User: An arginine in a loop between two strands stands out at this site on a bacterial SET domain-containing protein. How does my antibody Fv meet it?

Target: MNVHIDSFTEAFLGDGAFVPTVADAVVGPSRIAGRGLFSSRARKAGELLAELDGQLVEWERFPEVLETLEWNAVTPKLLLVRPLRTSYGLINHSSDPNVVIDPDGRHMRCGRAVELGEEFTMDYFAQPVPQAYLALPEARVLRGEL

Starting Fv: VH: QVQLKESGPGLVAPSQSLSITCTVSGFSLTKYDVNWVRQPPGKGLEWLGMIWDDGKTFYNSALKSRLSISKDNSKSQVFLKMNSLHTDDTARYYCARVGAFALDYWGQGTTLTVSS VL: DIQMTQSPASLSASVGETVTITCRASGNIYNNLAWYQQKQGKSPQLLVYYASLLYDGVPSRFSGSGSGTQYSLKINSLQPEDFGSYYCQHYSLDTITFGGGTKLEIK

Predicted starting complex, target first:
């Protein structure tokens, strides 16, 4: 049985819900893709947005995590996995991002100043993402290969 | 200081065309979307359409066949054109800027009367 | 397309009273809802965005709430300057939809 993270989150937290791990941020319609996360205040370059938590998982042992749960890569083999959608999972991809993750895979920061109402964006491929993720159609579209 | 100001013909006969100009200042049309909204006398607000910062346009589906929105970024102007006017098009016409998901700045509006 | 049903269409109240205006969406709008005040003869002015965030300079006696398909604007301790018309508005990428409006009159 496959569980989509958004459906799973809504079953526990209610319609349209998520775990708000970035303060002073809102969800809205995104010109990039579907819904996005937007700042409700101005932020300086370097500002800490969130500490990313969860369980460390070897993705090769549990490959369905890549398409079912929220995760971020810590090393090429290790993911930090979360059972519910958080603010992190609402951040869309951009090759010119305003959000970065520290090398430890656990601290998410503004890579440059962010204005009130600006969409947070992150370069998904600036992290050591699994090769199996890179092969997925959605990742190939984001990289301009399809 | 963000400002928007509409200018239009005031009075137009039925079946003719309307052309209204929204002149903006204090922000760039290359960074912000602009919307057109009208209000018939004593009635509510009706969205007409918008133009995005990149020039893409969207219209109220009920009016789409008669509407055209365009802009000139270098002149800080947005244009609304409406063809085949009816007396029901009598209204105050506004342009407004989109801020954080809402219309944060509005012009004063300009009144159009469609009458024979 | 999302339709917005605003109620009541008109409301009479006295200075000092608390009133609530509601807006119902035909589908989930994920808090992408704004509230506007329009005084007689003036342009609309933004009060609330994202369902509950007060626009800069709006008095704290105004509050927005709701989620999913049901949203409300509450005005505590009405002041003389609060009388006028109120509109809810849903924003999507390519469409804006207004509610029908609520005329708030002094009793």
């Amino acid at each position: 049985m496959n569980v989509h993270i958004d459906s799973f989150t809504e079953a526990f937290l209610g319609d349209g819900a998520f775990v708000p791990t970035v303060a002073d941020a809102v969800v809205g319609p995104s010109r990039i893709a579907g819904r996005g996360l937007f700042s409700s205040r101005a932020r300086k370059a370097g500002e800490l947005l969130a500490e990313l938590d969860g369980q460390l998982v070897e993705w090769e042992r549990f490959p369905e995590v890549l398409e079912t749960l929220e995760w971020n890569a810590v090393t090429p083999k290790l993911l930090l996995v979360r059972p519910l959608r958080t603010s992190y999972g609402l951040i869309n991809h951009s090759s010119d991002p305003n959000v970065v993750i520290d090398p430890d895979g656990r601290h998410m920061r503004c890579g440059r100043a962010v204005e009130l109402g600006e969409e947070f964006t992150m370069d998904y491929f600036a992290q050591p993402v699994p090769q199996a993720y890179l092969a997925l159609p959605e990742a190939r579209v984001l990289r301009g290969e399809l | 200081q963000v400002q928007l100001k509409e200018s239009g013909p005031g009075l137009v006969a039925p079946s003719q065309s309307l052309s209204i100009t929204c002149t903006v200042s204090g922000f760039s049309l290359t960074k912000y979307d602009v919307n057109w909204v009208r209000q018939p006398p004593g009635k509510g607000l009706e969205w007409l359409g918008m133009i995005w910062d990149d020039g893409k346009t969207f219209y109220n589906s009920a009016l789409k066949s008669r509407l055209s929105i365009s802009k000139d970024n270098s002149k800080s102007q947005v244009f609304l054109k409406m063809n085949s006017l009816h007396t029901d098009d009598t209204a105050r016409y506004y342009c407004a800027r989109v801020g954080a998901f809402a219309l944060d700045y509005w012009g004063q509006g300009t009144t159009l009367t469609v009458s024979s | 397309d999302i339709q917005m049903t605003q109620s009541p269409a008109s409301l009479s109240a006295s200075v000092g009273e608390t009133v609530t205006i509601t807006c119902r969406a035909s589908g989930n709008i994920y808090n992408n809802l704004a509230w506007y005040q329009q005084k007689q003869g003036k342009s609309p002015q933004l009060l609330v965005y994202y369902a509950s965030l007060l626009y800069d300079g709006v008095p704290s006696r105004f509050s927005g709430s709701g989620s999913g398909t049901q949203y409300s604007l509450k005005i505590n301790s009405l002041q003389p300057e609060d009388f006028g018309s109120y509109y809810c508005q849903h924003y999507s990428l390519d469409t804006i939809t207004f509610g029908g409006g609520t005329k708030l009159e002094i009793k």

Model: That is target Arg31, with each chain numbered sequentially rather than by an antibody scheme. It forms salt bridges with VH Asp33 and Asp53 and lies against VH Trp52. Nearby, VH Phe101 and VL Tyr50, Tyr91 and Leu93 cover a largely nonpolar patch that includes target Val26, Pro29 and Phe38. All structures and outcomes here come from computational prediction, and none has been measured in an assay.

User: What does VL L93Y, in CDR-L3, do?

Model: Predicted affinity is far lower. VL Leu93 rests against target Pro29, Ser30 and Arg31, and with tyrosine the Fv can no longer be placed reliably. The larger ring may not fit against this loop. The starting design remains the current lead.

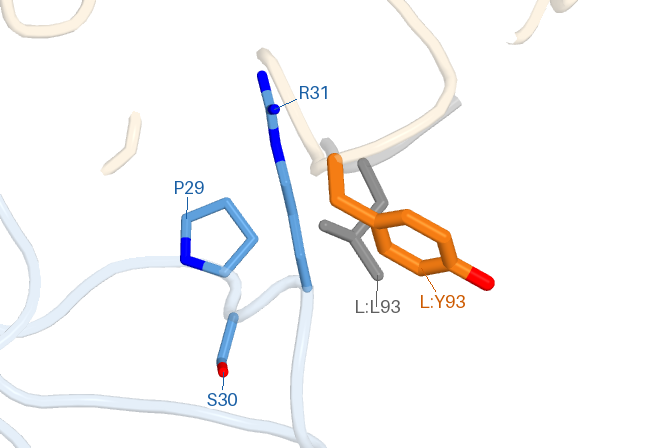
VL L93Y beside target Pro29, Ser30 and Arg31, with the old side chain gray, the new one orange and target residues blue. Dashes in these pictures mark polar contacts in a single prediction; a bond that most other predictions lack is treated as absent in the text.

User: And VH D53S, in CDR-H2?

Model: This candidate has lower predicted affinity and is dropped. Serine lacks the charge with which VH Asp53 pairs with target Arg31, and the binding geometry becomes uncertain. The arginine seems to need more than VH Asp33 alone to balance its charge.

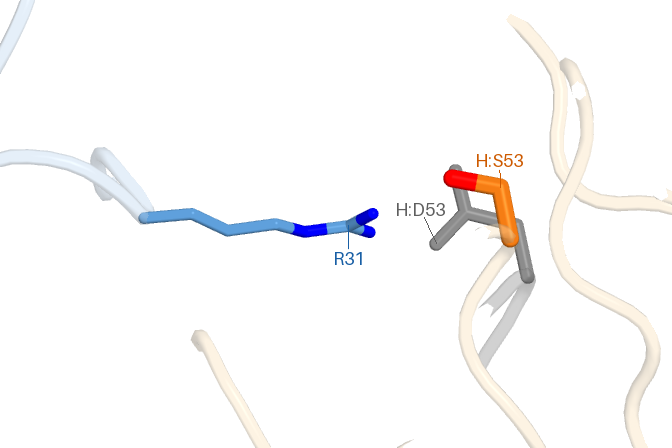
VH D53S with target Arg31.

User: How about VH K31Y, in CDR-H1?

Model: It sends predicted affinity much lower, so lysine stays. VH Lys31 only grazes target Glu115, yet the tyrosine variant has no dependable modelled position. Losing a positive charge near that acid could matter, though so light a contact hardly explains the size of the drop.

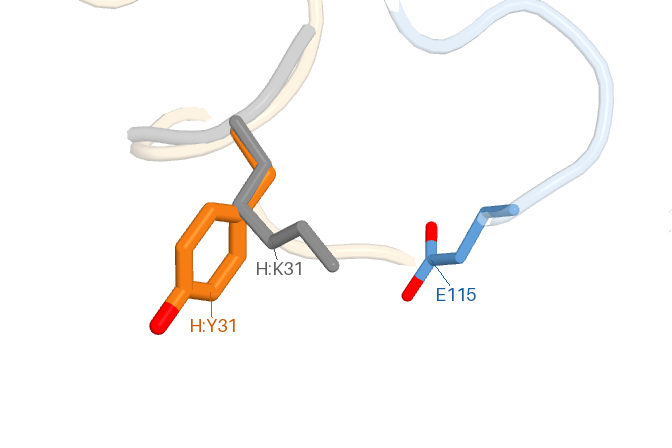
VH K31Y laid onto the earlier design's pose, near target Glu115.

User: What happens with VH D33N+F101D, in CDR-H1 and CDR-H3?

Model: Predicted affinity ends up far lower, and neither substitution is kept. VH Asp33 pairs with target Arg31, while VH Phe101 covers target Val26 and Phe38. The candidate neutralizes the first and puts a charge where the second meets nonpolar surface, and no trustworthy complex emerges. Either change, or both, could be responsible.

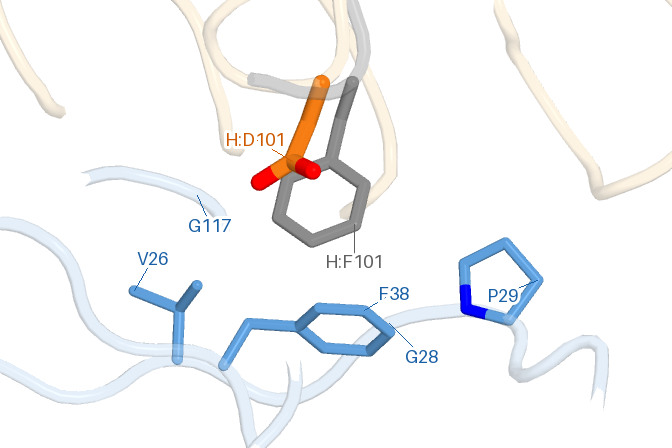
VH F101D laid onto the earlier design's pose, with target Val26, Gly28, Pro29, Phe38 and Gly117.

User: What about VH G99T, in CDR-H3?

Model: Predicted affinity is higher, making this the current lead. Glycine has no persistent contact with the target, whereas threonine sits against target Leu116. Its methyl group plausibly buries some nonpolar surface, and the branched side chain may also make the loop less flexible.

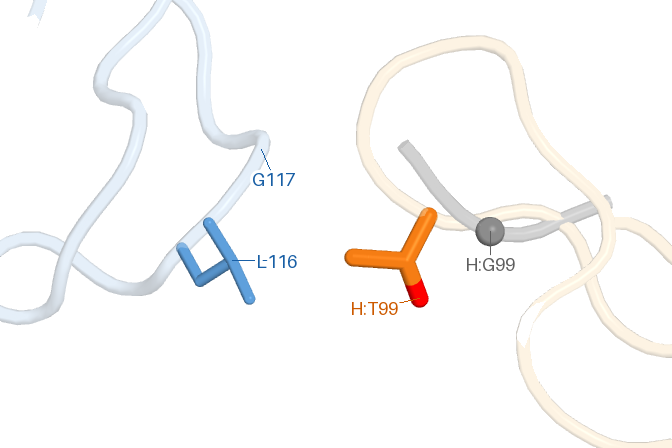
VH G99T with target Leu116 and Gly117.

User: How does VH Y32F+W52L, in CDR-H1 and CDR-H2, compare?

Model: Its predicted affinity is lower than the current lead's, so it is set aside. VH Tyr32 hydrogen-bonds to target Glu115, which phenylalanine, lacking the hydroxyl, merely brushes. Leucine at VH 52 still contacts target Arg31, but cannot offer the aromatic face that suits a flat, positively charged group. Both losses are plausible causes, and this pair cannot separate them.

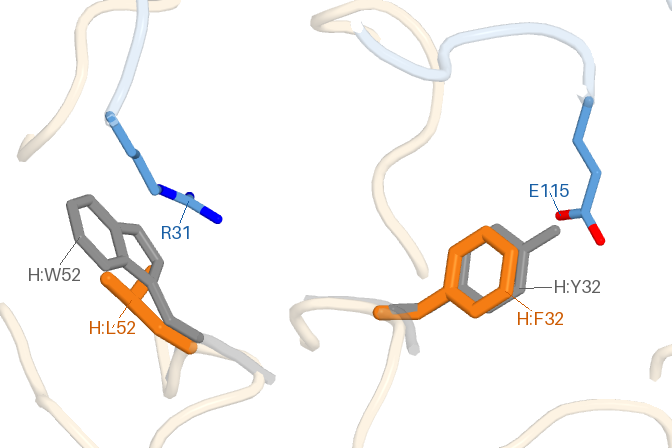
VH Y32F+W52L with target Arg31 and Glu115.

User: And VH F101E + VL L93P, in the two CDR3 loops?

Model: Together they give much lower predicted affinity and are discarded. In the current lead, VH Phe101 lies over target Gly28, Pro29 and Phe38, and VL Leu93 meets target Pro29 and Arg31. The candidate's placement is too uncertain to read new contacts. Glutamate is probably costly to bury here, and proline may distort CDR-L3, but their shares are unknown.

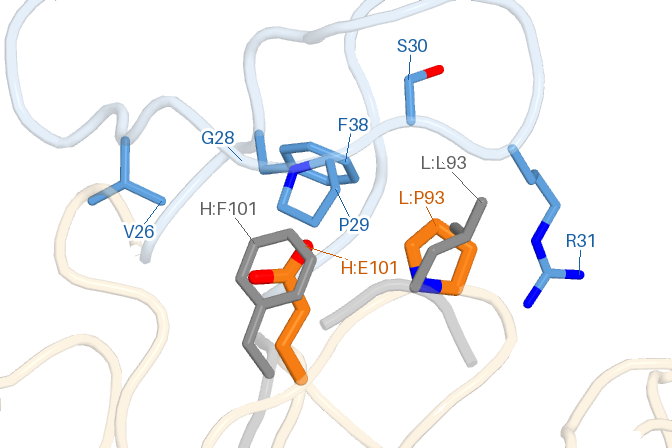
VH F101E + VL L93P with target Val26, Gly28, Pro29, Ser30, Arg31 and Phe38.

User: What does VH F58Y, in CDR-H2, do?

Model: Predicted affinity is essentially unchanged. Neither ring makes lasting contact with the target, so the added hydroxyl presumably finds no partner there. The current lead keeps phenylalanine.

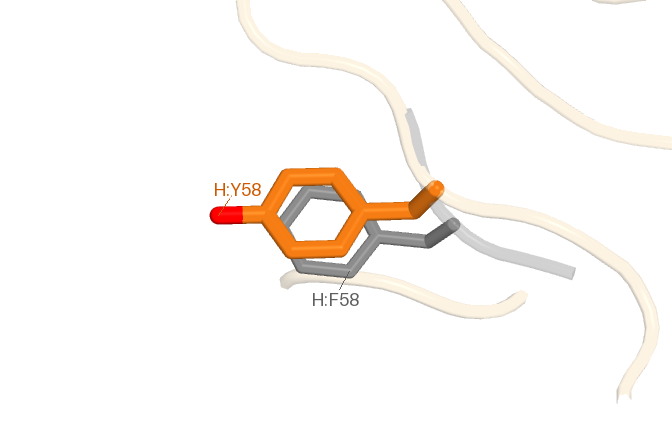
VH F58Y, with no target residue close enough to be drawn.

User: How does VL Y50Q, in CDR-L2, fare?

Model: It comes out lower in predicted affinity, and tyrosine is retained. Glutamine still lies against target Val26, as tyrosine does, but VL Tyr91 loses its contact with target Pro29. The ring at VL 50 may therefore help position the neighboring part of the interface.

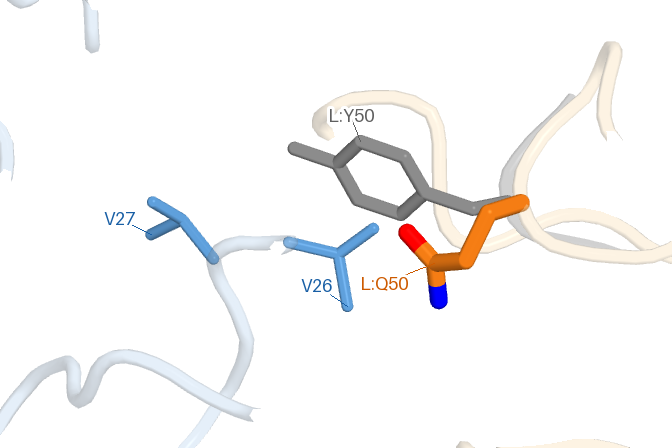
VL Y50Q with target Val26 and Val27.

User: And the adjacent framework substitution, VL Y49Q?

Model: Here predicted affinity is far lower, so the current lead stands. VL Tyr49 makes only glancing contact with target Ser40 and Leu116, but with glutamine the binding arrangement is unresolved. Those contacts alone do not account for the loss. Perhaps the ring also supports the surrounding loops where VH and VL meet.

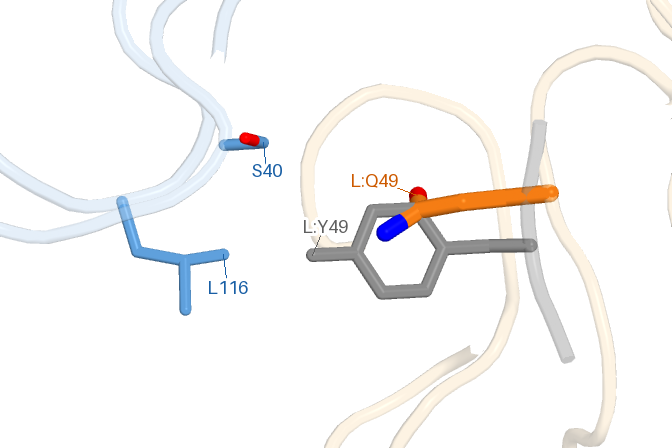
VL Y49Q with target Ser40 and Leu116.

User: What about VL L53T, in CDR-L2?

Model: Threonine leaves predicted affinity lower and is not carried forward. VL Leu53 just reaches target Val26 and Ser40, while the shorter, more polar side chain has no consistent contact. Even light nonpolar coverage at this edge appears useful.

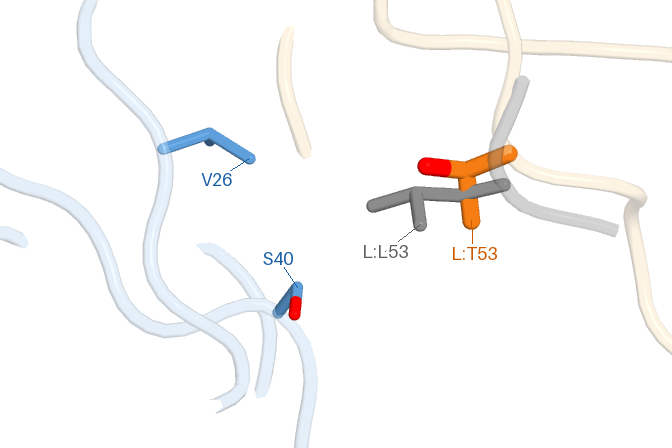
VL L53T with target Val26 and Ser40.

User: What comes of VH A102S + VL Y30E, in CDR-H3 and CDR-L1?

Model: The pair has higher predicted affinity and becomes the current lead. Neither alanine nor serine at VH 102 holds a target contact. VL Tyr30 lies against target Asp15 and Gly16, and glutamate gives that up without gaining a stable partner in this candidate. Elsewhere, VL Tyr49 settles more firmly against target Leu116. The benefit may be indirect, and neither substitution can be credited alone.

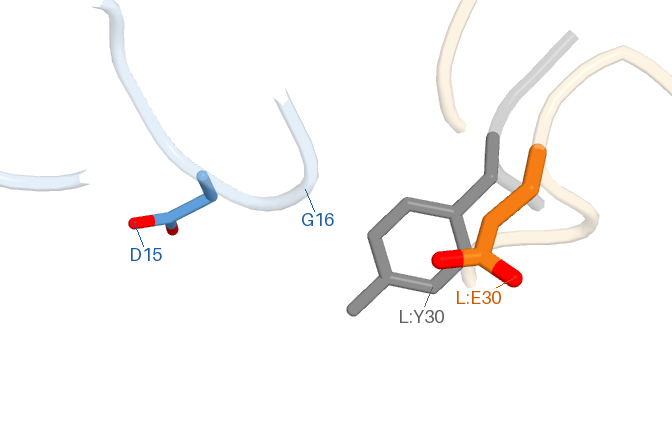
VL Y30E with target Asp15 and Gly16.

User: How about VH A100N, in CDR-H3?

Model: Predicted affinity stays about level, so alanine remains. VH Ala100 only skims target Gly117, whereas asparagine contacts target Val26 and Ser40 and hydrogen-bonds to the backbone of target Ser39. VH Lys31 also gains a salt bridge to target Glu115. However, VH Tyr32 loses its hydrogen bond to that glutamate, and VL Tyr49 loses both a hydrogen bond to the target Ser40 backbone and its contact with target Leu116. The gains and losses seem to cancel.

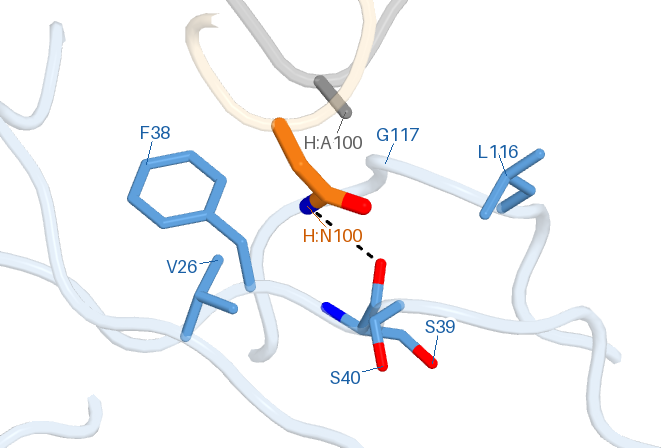
VH A100N with target Val26, Phe38, Ser39, Ser40, Leu116 and Gly117.

User: And VH V98L, in the same loop?

Model: With leucine, predicted affinity is higher, and the substitution is kept. Valine has no sustained target contact, while the longer leucine lightly touches target Arg31. It may fill space beside the arginine or adjust CDR-H3, although such a faint contact is an incomplete explanation.

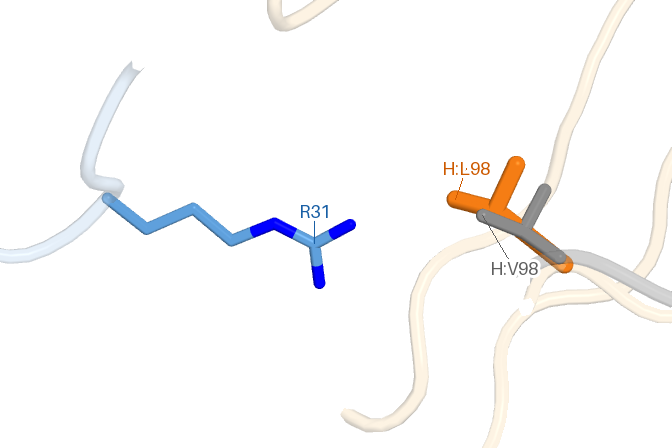
VH V98L with target Arg31.

User: Which design is best overall?

Model: It is that candidate, carrying VH V98L+G99T+A102S and VL Y30E. Its predicted affinity is far higher than the starting design's, and its interface is modelled with confidence. In this complex, VL Glu30 forms a salt bridge with target Arg35, and VH Lys31 and Tyr32 both engage target Glu115.

Final Fv: VH: QVQLKESGPGLVAPSQSLSITCTVSGFSLTKYDVNWVRQPPGKGLEWLGMIWDDGKTFYNSALKSRLSISKDNSKSQVFLKMNSLHTDDTARYYCARLTAFSLDYWGQGTTLTVSS VL: DIQMTQSPASLSASVGETVTITCRASGNIENNLAWYQQKQGKSPQLLVYYASLLYDGVPSRFSGSGSGTQYSLKINSLQPEDFGSYYCQHYSLDTITFGGGTKLEIK

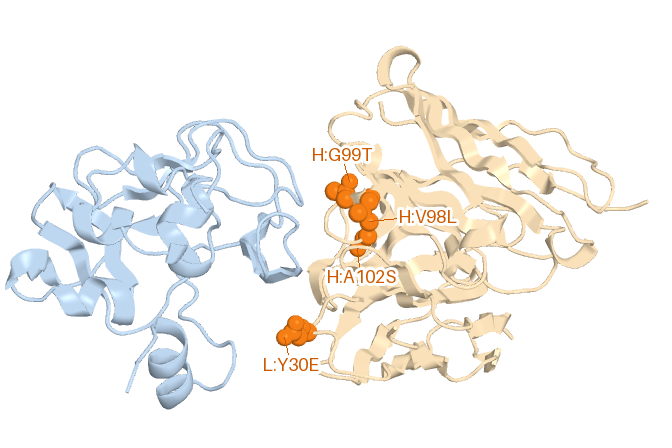
The whole final complex, with the target pale blue, the binder pale orange and side chains that differ from the start as orange spheres.

User: So what does this target want from a binder?

Model: The predictions favor an acidic and aromatic pocket for target Arg31, built from VH Asp33, Asp53 and Trp52, of which only Asp53 is varied alone. Around target Val26, Pro29 and Phe38, they favor rings at VH 101 and VL 50, with leucines at VL 53 and 93. Target Glu115 is suited by a positive charge at VH 31 and probably a hydroxyl at VH 32, and target Leu116 by VH Thr99 and VL Tyr49. Leucine is preferred to valine at VH 98, while VL Glu30 is supported only together with VH Ser102.

They argue against removing charges near target Arg31 or Glu115, replacing VL Tyr49 or Tyr50 with glutamine, and enlarging VL Leu93 to tyrosine. Acids at VH 101 also look unfavorable, though they appear only in paired substitutions. New contacts may bring no predicted benefit when they displace existing ones.